Designing a minibinder against a Schistosoma adenosine deaminase domain-containing protein

The binder covers a mostly helical surface of this Schistosoma protein, where aromatic side chains lie beside a histidine-bearing loop and several charged residues. All structures and binding outcomes here are computed, with no experiment behind them.

Target sequence: MNSFYYNLPKIELHAHLSGSISSAFLKRESITNRDVQNINSSFDFETWNGDMNRCFDAFRTIHKLIETPEILERATTSVIEEFHQENVILLELRTTLRPIPTHRSYLNAVIKGMQNAPSTDLKVLMKRYSL

Starting binder, 92 residues: SVDEQMDEYFKGMTVPELAELLDDLLSLLGRFIRKFLSRKPVEEVENSPAFHSAVRIKQDARPKPDSDDPEEIKKAIKQVHHAAQDMAAALR

A model of the two together, with the target as the first chain:
């Protein structure tokens, strides 16, 4: 946390919502320890072994674990808060809409999550939707 | 090989599914780049071929999730995955 680059204001373009969800968030949502451990080992640089099947399947697992608008709202807030903590001052956040139970409820949850996040040092741009 | 395993994994995936996978993988590479920046002294960052290659690959792949060509997206996935492997090794 003491490196020169950590403290610089940063711009993050092309962050995907599901690809940015942290294991810390998943733990707070009381997701089972087995699923969190599998996701951690698939995304942690310490244990990254290049196994693409595990990595790609971990992304699919995250998509399934974000199963309600309420969880999605909290996930969106958590992602933005974590970027803010890294001194990201402009964030382009992308997402693929999923029906939970509709694409509209998905979008509304993301918007609510953005509204709950800190906004004074961070601008968030929503760029992508799946039809 | 890893690339051949990826081709098998891609079978039956639609363009939107490939694009989402690339978007997710770009986010992971970005995370590794940011961790490298936060952990390493300025001199090590400036002299790291893995870091400079990862930044370039991420920049080049940035528009590719919006492509209509599945082969272009698959190629980008392979490149980004290789860059993530190199960044993880450099972080260790």
């Amino acid at each position: 946390m003491n490196s020169f680059y950590y403290n610089l204001p940063k711009i993050e373009l092309h962050a995907h919502l599901s690809g940015s969800i942290s294991s810390a968030f998943l733990k707070r949502e009381s997701i089972t320890n087995r699923d969190v451990q599998n996701i951690n080992s698939s995304f942690d640089f310490e244990t990254w072994n290049g196994d693409m099947n595990r990595c790609f399947d971990a992304f699919r697992t995250i998509h399934k674990l974000i199963e309600t608008p309420e969880i999605l709202e909290r996930a969106t807030t958590s992602v933005i808060e974590e970027f803010h903590q890294e001194n990201v001052i402009l964030l382009e956040l992308r997402t693929t809409l999923r029906p939970i139970p509709t694409h509209r409820s998905y979008l509304n949850a993301v918007i609510k999550g953005m509204q709950n996040a800190p906004s004074t040092d961070l601008k968030v741009l929503m760029k992508r939707y799946s039809l | 090989s890893v690339d051949e395993q990826m081709d098998e994994y891609f079978k039956g995936m639609t363009v939107p599914e490939l694009a989402e996978l690339l978007d997710d993988l770009l986010s992971l590479l970005g995370r590794f780049i940011r961790k490298f920046l936060s952990r390493k002294p300025v001199e090590e960052v400036e002299n790291s071929p893995a870091f400079h290659s990862a930044v370039r690959i991420k920049q080049d792949a940035r528009p590719k999730p919006d492509s209509d060509d599945p082969e272009e997206i698959k190629k980008a996935i392979k490149q980004v995955h290789h860059a993530a492997q190199d960044m993880a090794a450099a972080l260790r």

Each variant is built on the baseline, the best design so far. Changed residues belong to the binder, and the partners they touch belong to the target.

1. Does Leu37→Ser + Lys58→Tyr make the binder stick better? Leu37 rests on Tyr5, and Lys58 forms a salt bridge with Glu12. No, predicted binding is worse, so the baseline stays. Ser37 still meets Tyr5, and Tyr58 hydrogen-bonds to Glu12 and His14, but these contacts may not replace a charge pair and a larger hydrophobic side chain.

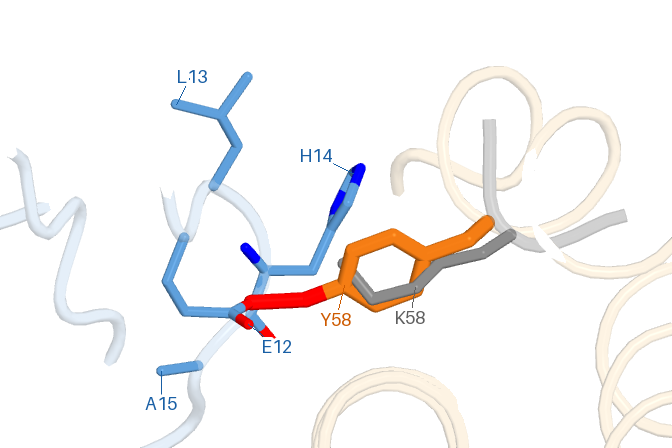
Lys58→Tyr beside target Glu12 and His14, with the old side chain gray, the new one orange and target residues blue. Throughout, dashed lines are the polar contacts of just the one model drawn; the description keeps to bonds found in a majority of the models.

2. Does Leu25→Ile + Leu28→Asp + Leu37→Ile gain or lose affinity? The leucines touch, respectively, Phe56, the Phe43/Trp48/Phe59 cluster, and Tyr5. It loses a great deal of predicted affinity. Ile25 shifts to Met52, Ile37 keeps Tyr5, and Asp28 abandons the rings to hydrogen-bond with Ser42. A carboxylate among aromatics is the likeliest cost, though it is not tested alone.

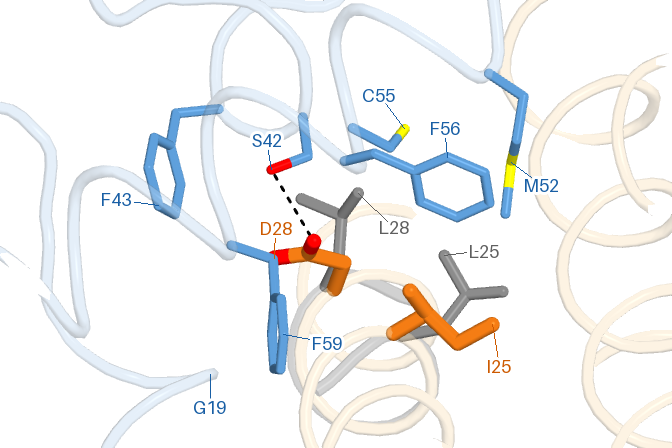
Leu28→Asp and Leu25→Ile near target Ser42, Phe43, Met52, Phe56 and Phe59.

3. How does Leu21→Met + Leu28→Phe + Arg39→Met + Arg62→Ser alter the interaction? Leu21 touches Phe56, Leu28 the aromatic cluster, Arg39 Phe45 and Glu46, and Arg62 Leu13 and His14. The modelled interaction is essentially unaltered, and the baseline stands. Met21 keeps Phe56, Ser62 keeps His14, and Phe28 adds Phe45 and Cys55, perhaps offsetting the lost salt bridge to Glu46.

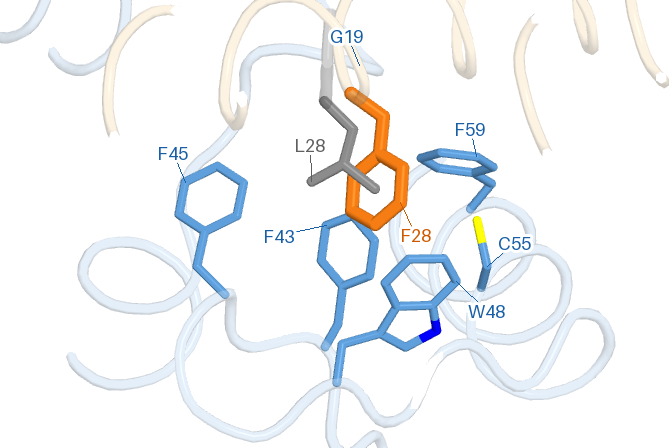
Leu28→Phe among target Phe43, Phe45, Trp48, Cys55 and Phe59.

4. Would Arg31→Asn + Val42→Phe + Leu91→Ile tighten binding? Arg31 hydrogen-bonds to the Gly19 backbone, Val42 meets Phe4 and Tyr5, and Leu91 meets Phe45. No, predicted binding stays roughly level, and nothing is kept. Phe42 and Ile91 retain the same partners while Asn31 has none, suggesting that the arginine's bond is dispensable.

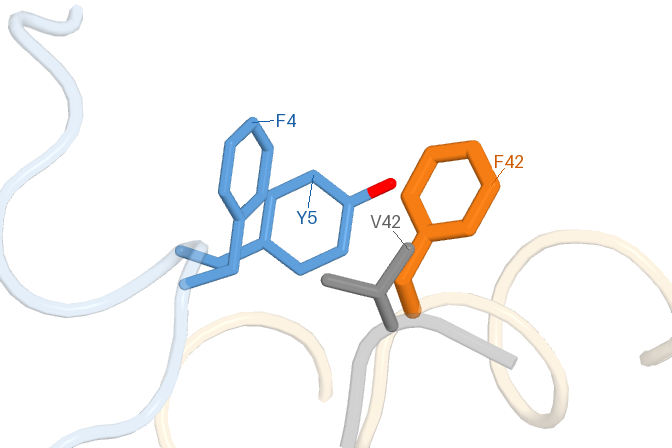
Val42→Phe beside target Phe4 and Tyr5.

5. Is affinity gained or lost with Phe10→Val + Leu21→Ala + Asp24→Asn + Ser27→Asn? Phe10 grazes Phe56 and Leu21 rests on it. Asp24 hydrogen-bonds to His16, Ser18, His63 and the Gly19 backbone, and Ser27 to the His16 backbone. Predicted affinity falls sharply. Val10 loses contact, Ala21 keeps Phe56, and Asn27 adds a bond to Ser20. Asn24 retains only packing on Phe59, so the vanished acid-centered network is a plausible cause.

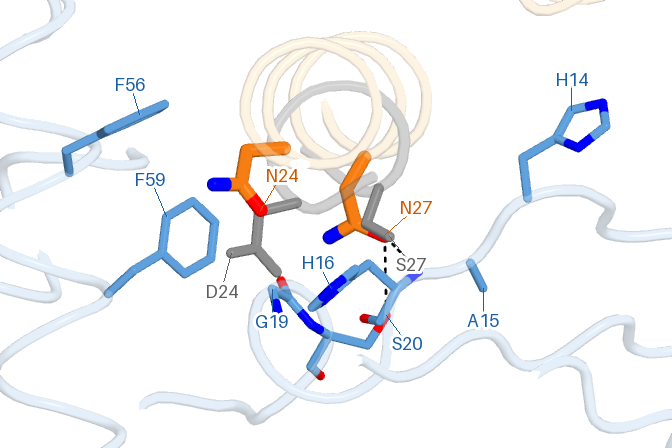
Asp24→Asn and Ser27→Asn near target His16, Gly19, Ser20 and Phe59.

6. What does Asp24→Tyr + Ser27→Leu + Arg39→Thr + Val45→Met do to the interaction? Asp24 and Ser27 bond to the His16 loop, Arg39 pairs with Glu46, and Val45 touches Tyr5. The computed interaction is greatly diminished. Thr39 and Met45 lose their partners, while Tyr24 and Leu27 lie against His16 without hydrogen bonds. Bulk appears a poor substitute for polar pairing here.

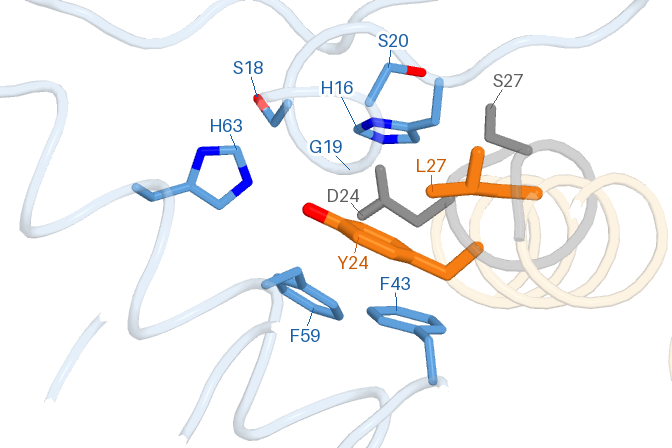
Asp24→Tyr and Ser27→Leu near target His16, Ser18, Gly19 and His63.

7. Does Gln5→Glu + Ser27→Thr + Val42→Ala + Arg62→Ser improve the grip? Gln5 touches Met52, Ser27 His16 and Gly19, Val42 Phe4 and Tyr5, and Arg62 Leu13 and His14. No, predicted binding hardly moves, so the baseline remains. Glu5 and Ala42 shed contacts, while Ser62 makes a backbone hydrogen bond with His14. Thr27 keeps the His16 bond and adds Ala15 and Ser20, probably fitting because it is small and retains a hydroxyl.

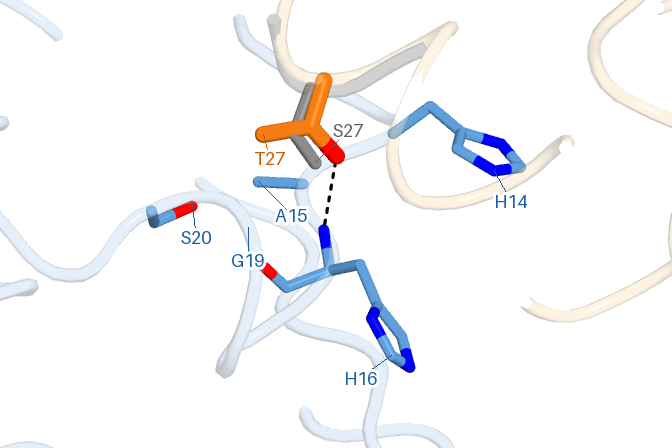
Ser27→Thr beside target Ala15, His16, Gly19 and Ser20.

8. Does Lys35→Met + Ser38→Gln raise or lower affinity? Lys35 lies on Phe45, while Ser38 touches Tyr6 and bonds through its backbone to Ser3. Neither; predicted affinity is conserved, and the baseline holds. Met35 moves to Glu46 and Gln38 to Asn2 and Tyr5, apparently an even trade.

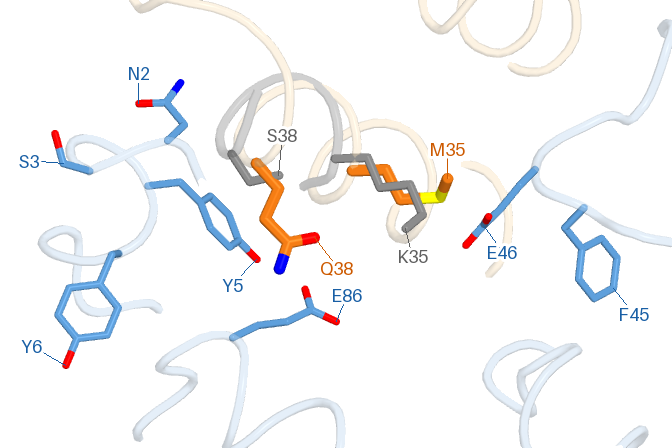
Ser38→Gln and Lys35→Met near target Asn2, Tyr5, Phe45 and Glu46.

9. How does Gln5→Arg + Tyr9→Phe affect the interaction? Both original residues touch Met52, and Tyr9 also meets Asn53 and Phe56 and hydrogen-bonds to Asp57 and Arg60. The predicted interaction is much the same, and neither change is kept. Arg5 has no lasting partner, and Phe9 keeps most of the packing without the hydrogen bonds, implying that the hydroxyl contributes little.

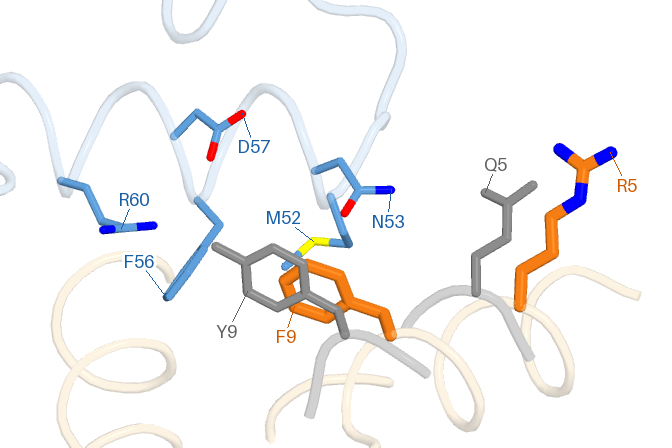
Tyr9→Phe and Gln5→Arg near target Met52, Phe56, Asp57 and Arg60.

10. Will Ser27→Leu + Glu46→Leu + Asp66→Tyr + His81→Val help the binder stick? Ser27 bonds to His16, the binder's Glu46 brushes Tyr5, Asp66 pairs with Arg94, and His81 meets Trp48, Gly50 and Met52. No, predicted binding is far worse. The binder finds no reliable placement, so contacts cannot explain the result, although Leu27 also features in variant 6.

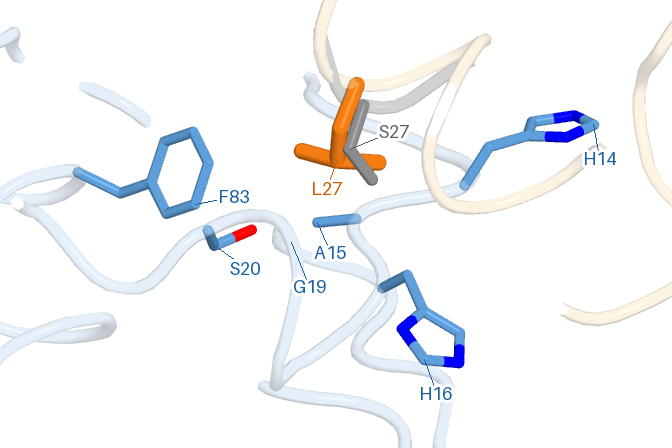
Ser27→Leu near target His16, Gly19 and Ser20.

11. Does Asp23→Ser + Asp66→Glu gain or lose affinity? Both aspartates form salt bridges with Arg94, and Asp23 also bonds to His14 and touches His16. It gains predicted affinity and becomes the baseline. Ser23 hydrogen-bonds to His16, and Glu66 has no steady partner. Binder Leu25 now reaches target Phe59, and Leu28 reaches Phe45. Better seating may outweigh the lost salt bridges, but the contacts do not settle this.

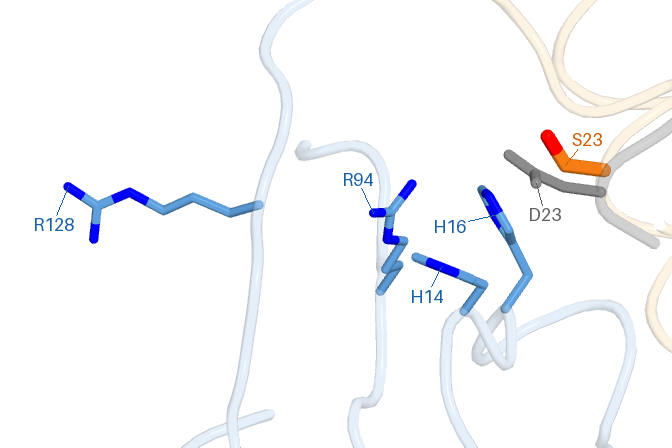
Asp23→Ser near target His14, His16 and Arg94.

12. How does Asp24→Glu + Ser27→Thr + Val42→Ala + His81→Phe alter the interaction? In this baseline Asp24 bonds to Ser18, Gly19 and His63, Ser27 bonds to His16, Val42 has no stable contact, and His81 meets Trp48, Met52 and Phe56. The predicted interaction is enhanced, and all four changes carry forward. Glu24 preserves the Ser18 and His63 bonds, Thr27 adds Ser20, Ala42 meets Tyr5, and Phe81 adds Cys55. Retaining the acid while filling a hydrophobic patch may explain the gain, but no change is isolated.

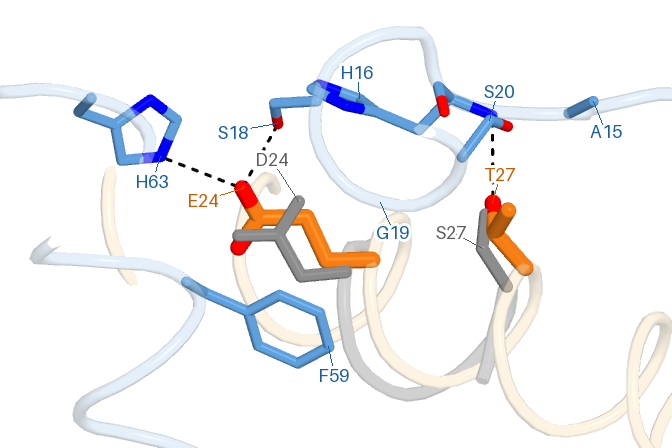
Asp24→Glu and Ser27→Thr near target His16, Ser18, Ser20 and His63.

13. Does Leu25→Lys + Arg62→Asn strengthen binding? Leu25 lies against Phe56 and Phe59, and Arg62 now sits near the like-charged Arg94. No, predicted binding is much worse. Asn62 touches His14, while Lys25 stays between the rings and bonds to the Cys55 backbone. Burying its charge probably costs more than that bond returns.

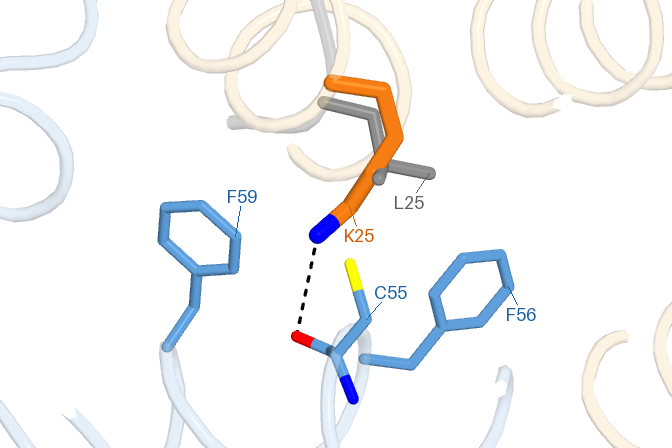
Leu25→Lys beside target Cys55, Phe56 and Phe59.

14. Is affinity gained or lost with Leu26→Ile + Ile57→Thr + Arg62→Ser? Leu26 and Ile57 have no steady partners, and Arg62 remains near Arg94. Predicted affinity rises, making this the baseline. Ile26 packs against His14, Ser62 makes a backbone bond with it, and Thr57 has no lasting contact. Relieved repulsion may help, but Ser62 also appears in the neutral variants 3 and 7, so any benefit seems to depend on context.

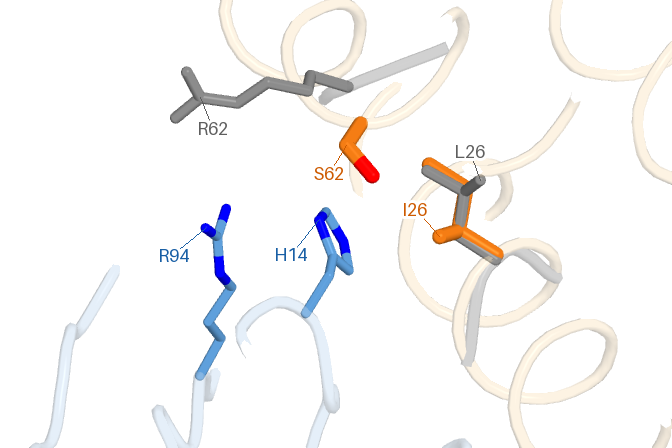
Arg62→Ser and Leu26→Ile near target His14 and Arg94.

15. What does Pro16→Asp + Leu21→Glu + Leu37→Glu do to the interaction? Pro16 touches Leu131, Leu21 Phe56 and Phe59, and Leu37 Ser3 and Tyr5. The modelled interaction is diminished. Asp16 only skims Leu131, Glu21 loses Phe59, and Glu37 keeps its partners. Acids likely suit these largely nonpolar contacts poorly.

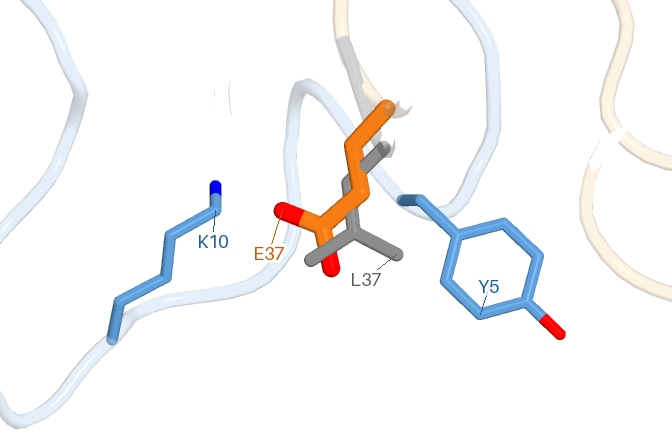
Leu37→Glu near target Tyr5 and Lys10.

16. Does Glu24→Leu + Lys35→Met make the binder stick better? Glu24 bonds to Ser18 and His63, and Lys35 rests on Phe45. No, predicted binding worsens. Met35 keeps Phe45, while Leu24 touches His16, Phe59 and Ile62 but forms no hydrogen bonds. Since Met35 is tolerated in variant 8, losing the acid is the likelier cause.

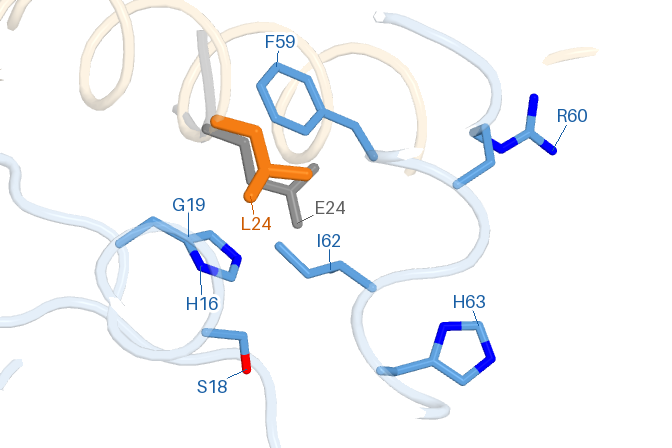
Glu24→Leu near target His16, Ser18, Phe59, Ile62 and His63.

The best design is variant 14, which accumulates the changes of variants 11, 12 and 14. Its predicted binding is far better than the starting binder's, and its interface is confidently modelled.

Final binder: SVDEQMDEYFKGMTVPELAELLSELITLLGRFIRKFLSRKPAEEVENSPAFHSAVRTKQDASPKPESDDPEEIKKAIKQVFHAAQDMAAALR

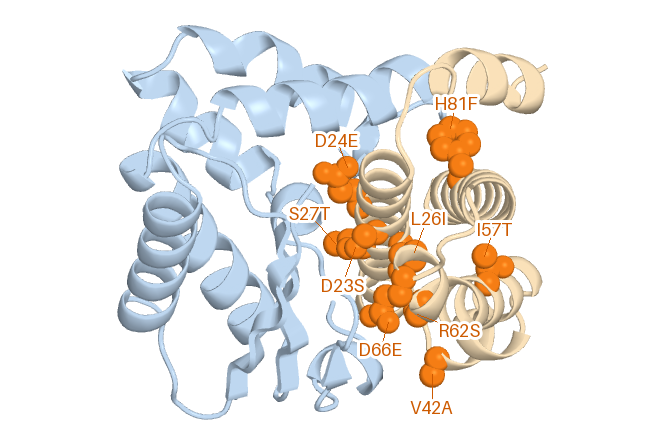
The final complex, with the target pale blue, the binder pale orange and side chains that differ from the start as orange spheres.

Because changes come in groups, individual preferences remain inferences. The predictions favor an acid at binder position 24, facing target Ser18 and His63, and a small hydroxyl-bearing residue at 27, against the target's His16 loop. They favor hydrophobic side chains at binder positions 21, 25, 28 and 81 for the target's aromatic face, including Trp48, Phe56 and Phe59, and leucine at 37 against target Tyr5. Near target His14, the best design uses binder Ser23, Ile26 and Ser62, and its Arg34 and Lys58 pair with target Glu12. The predictions argue against charges on the aromatic face, removing the acid at 24, and bulk at 27.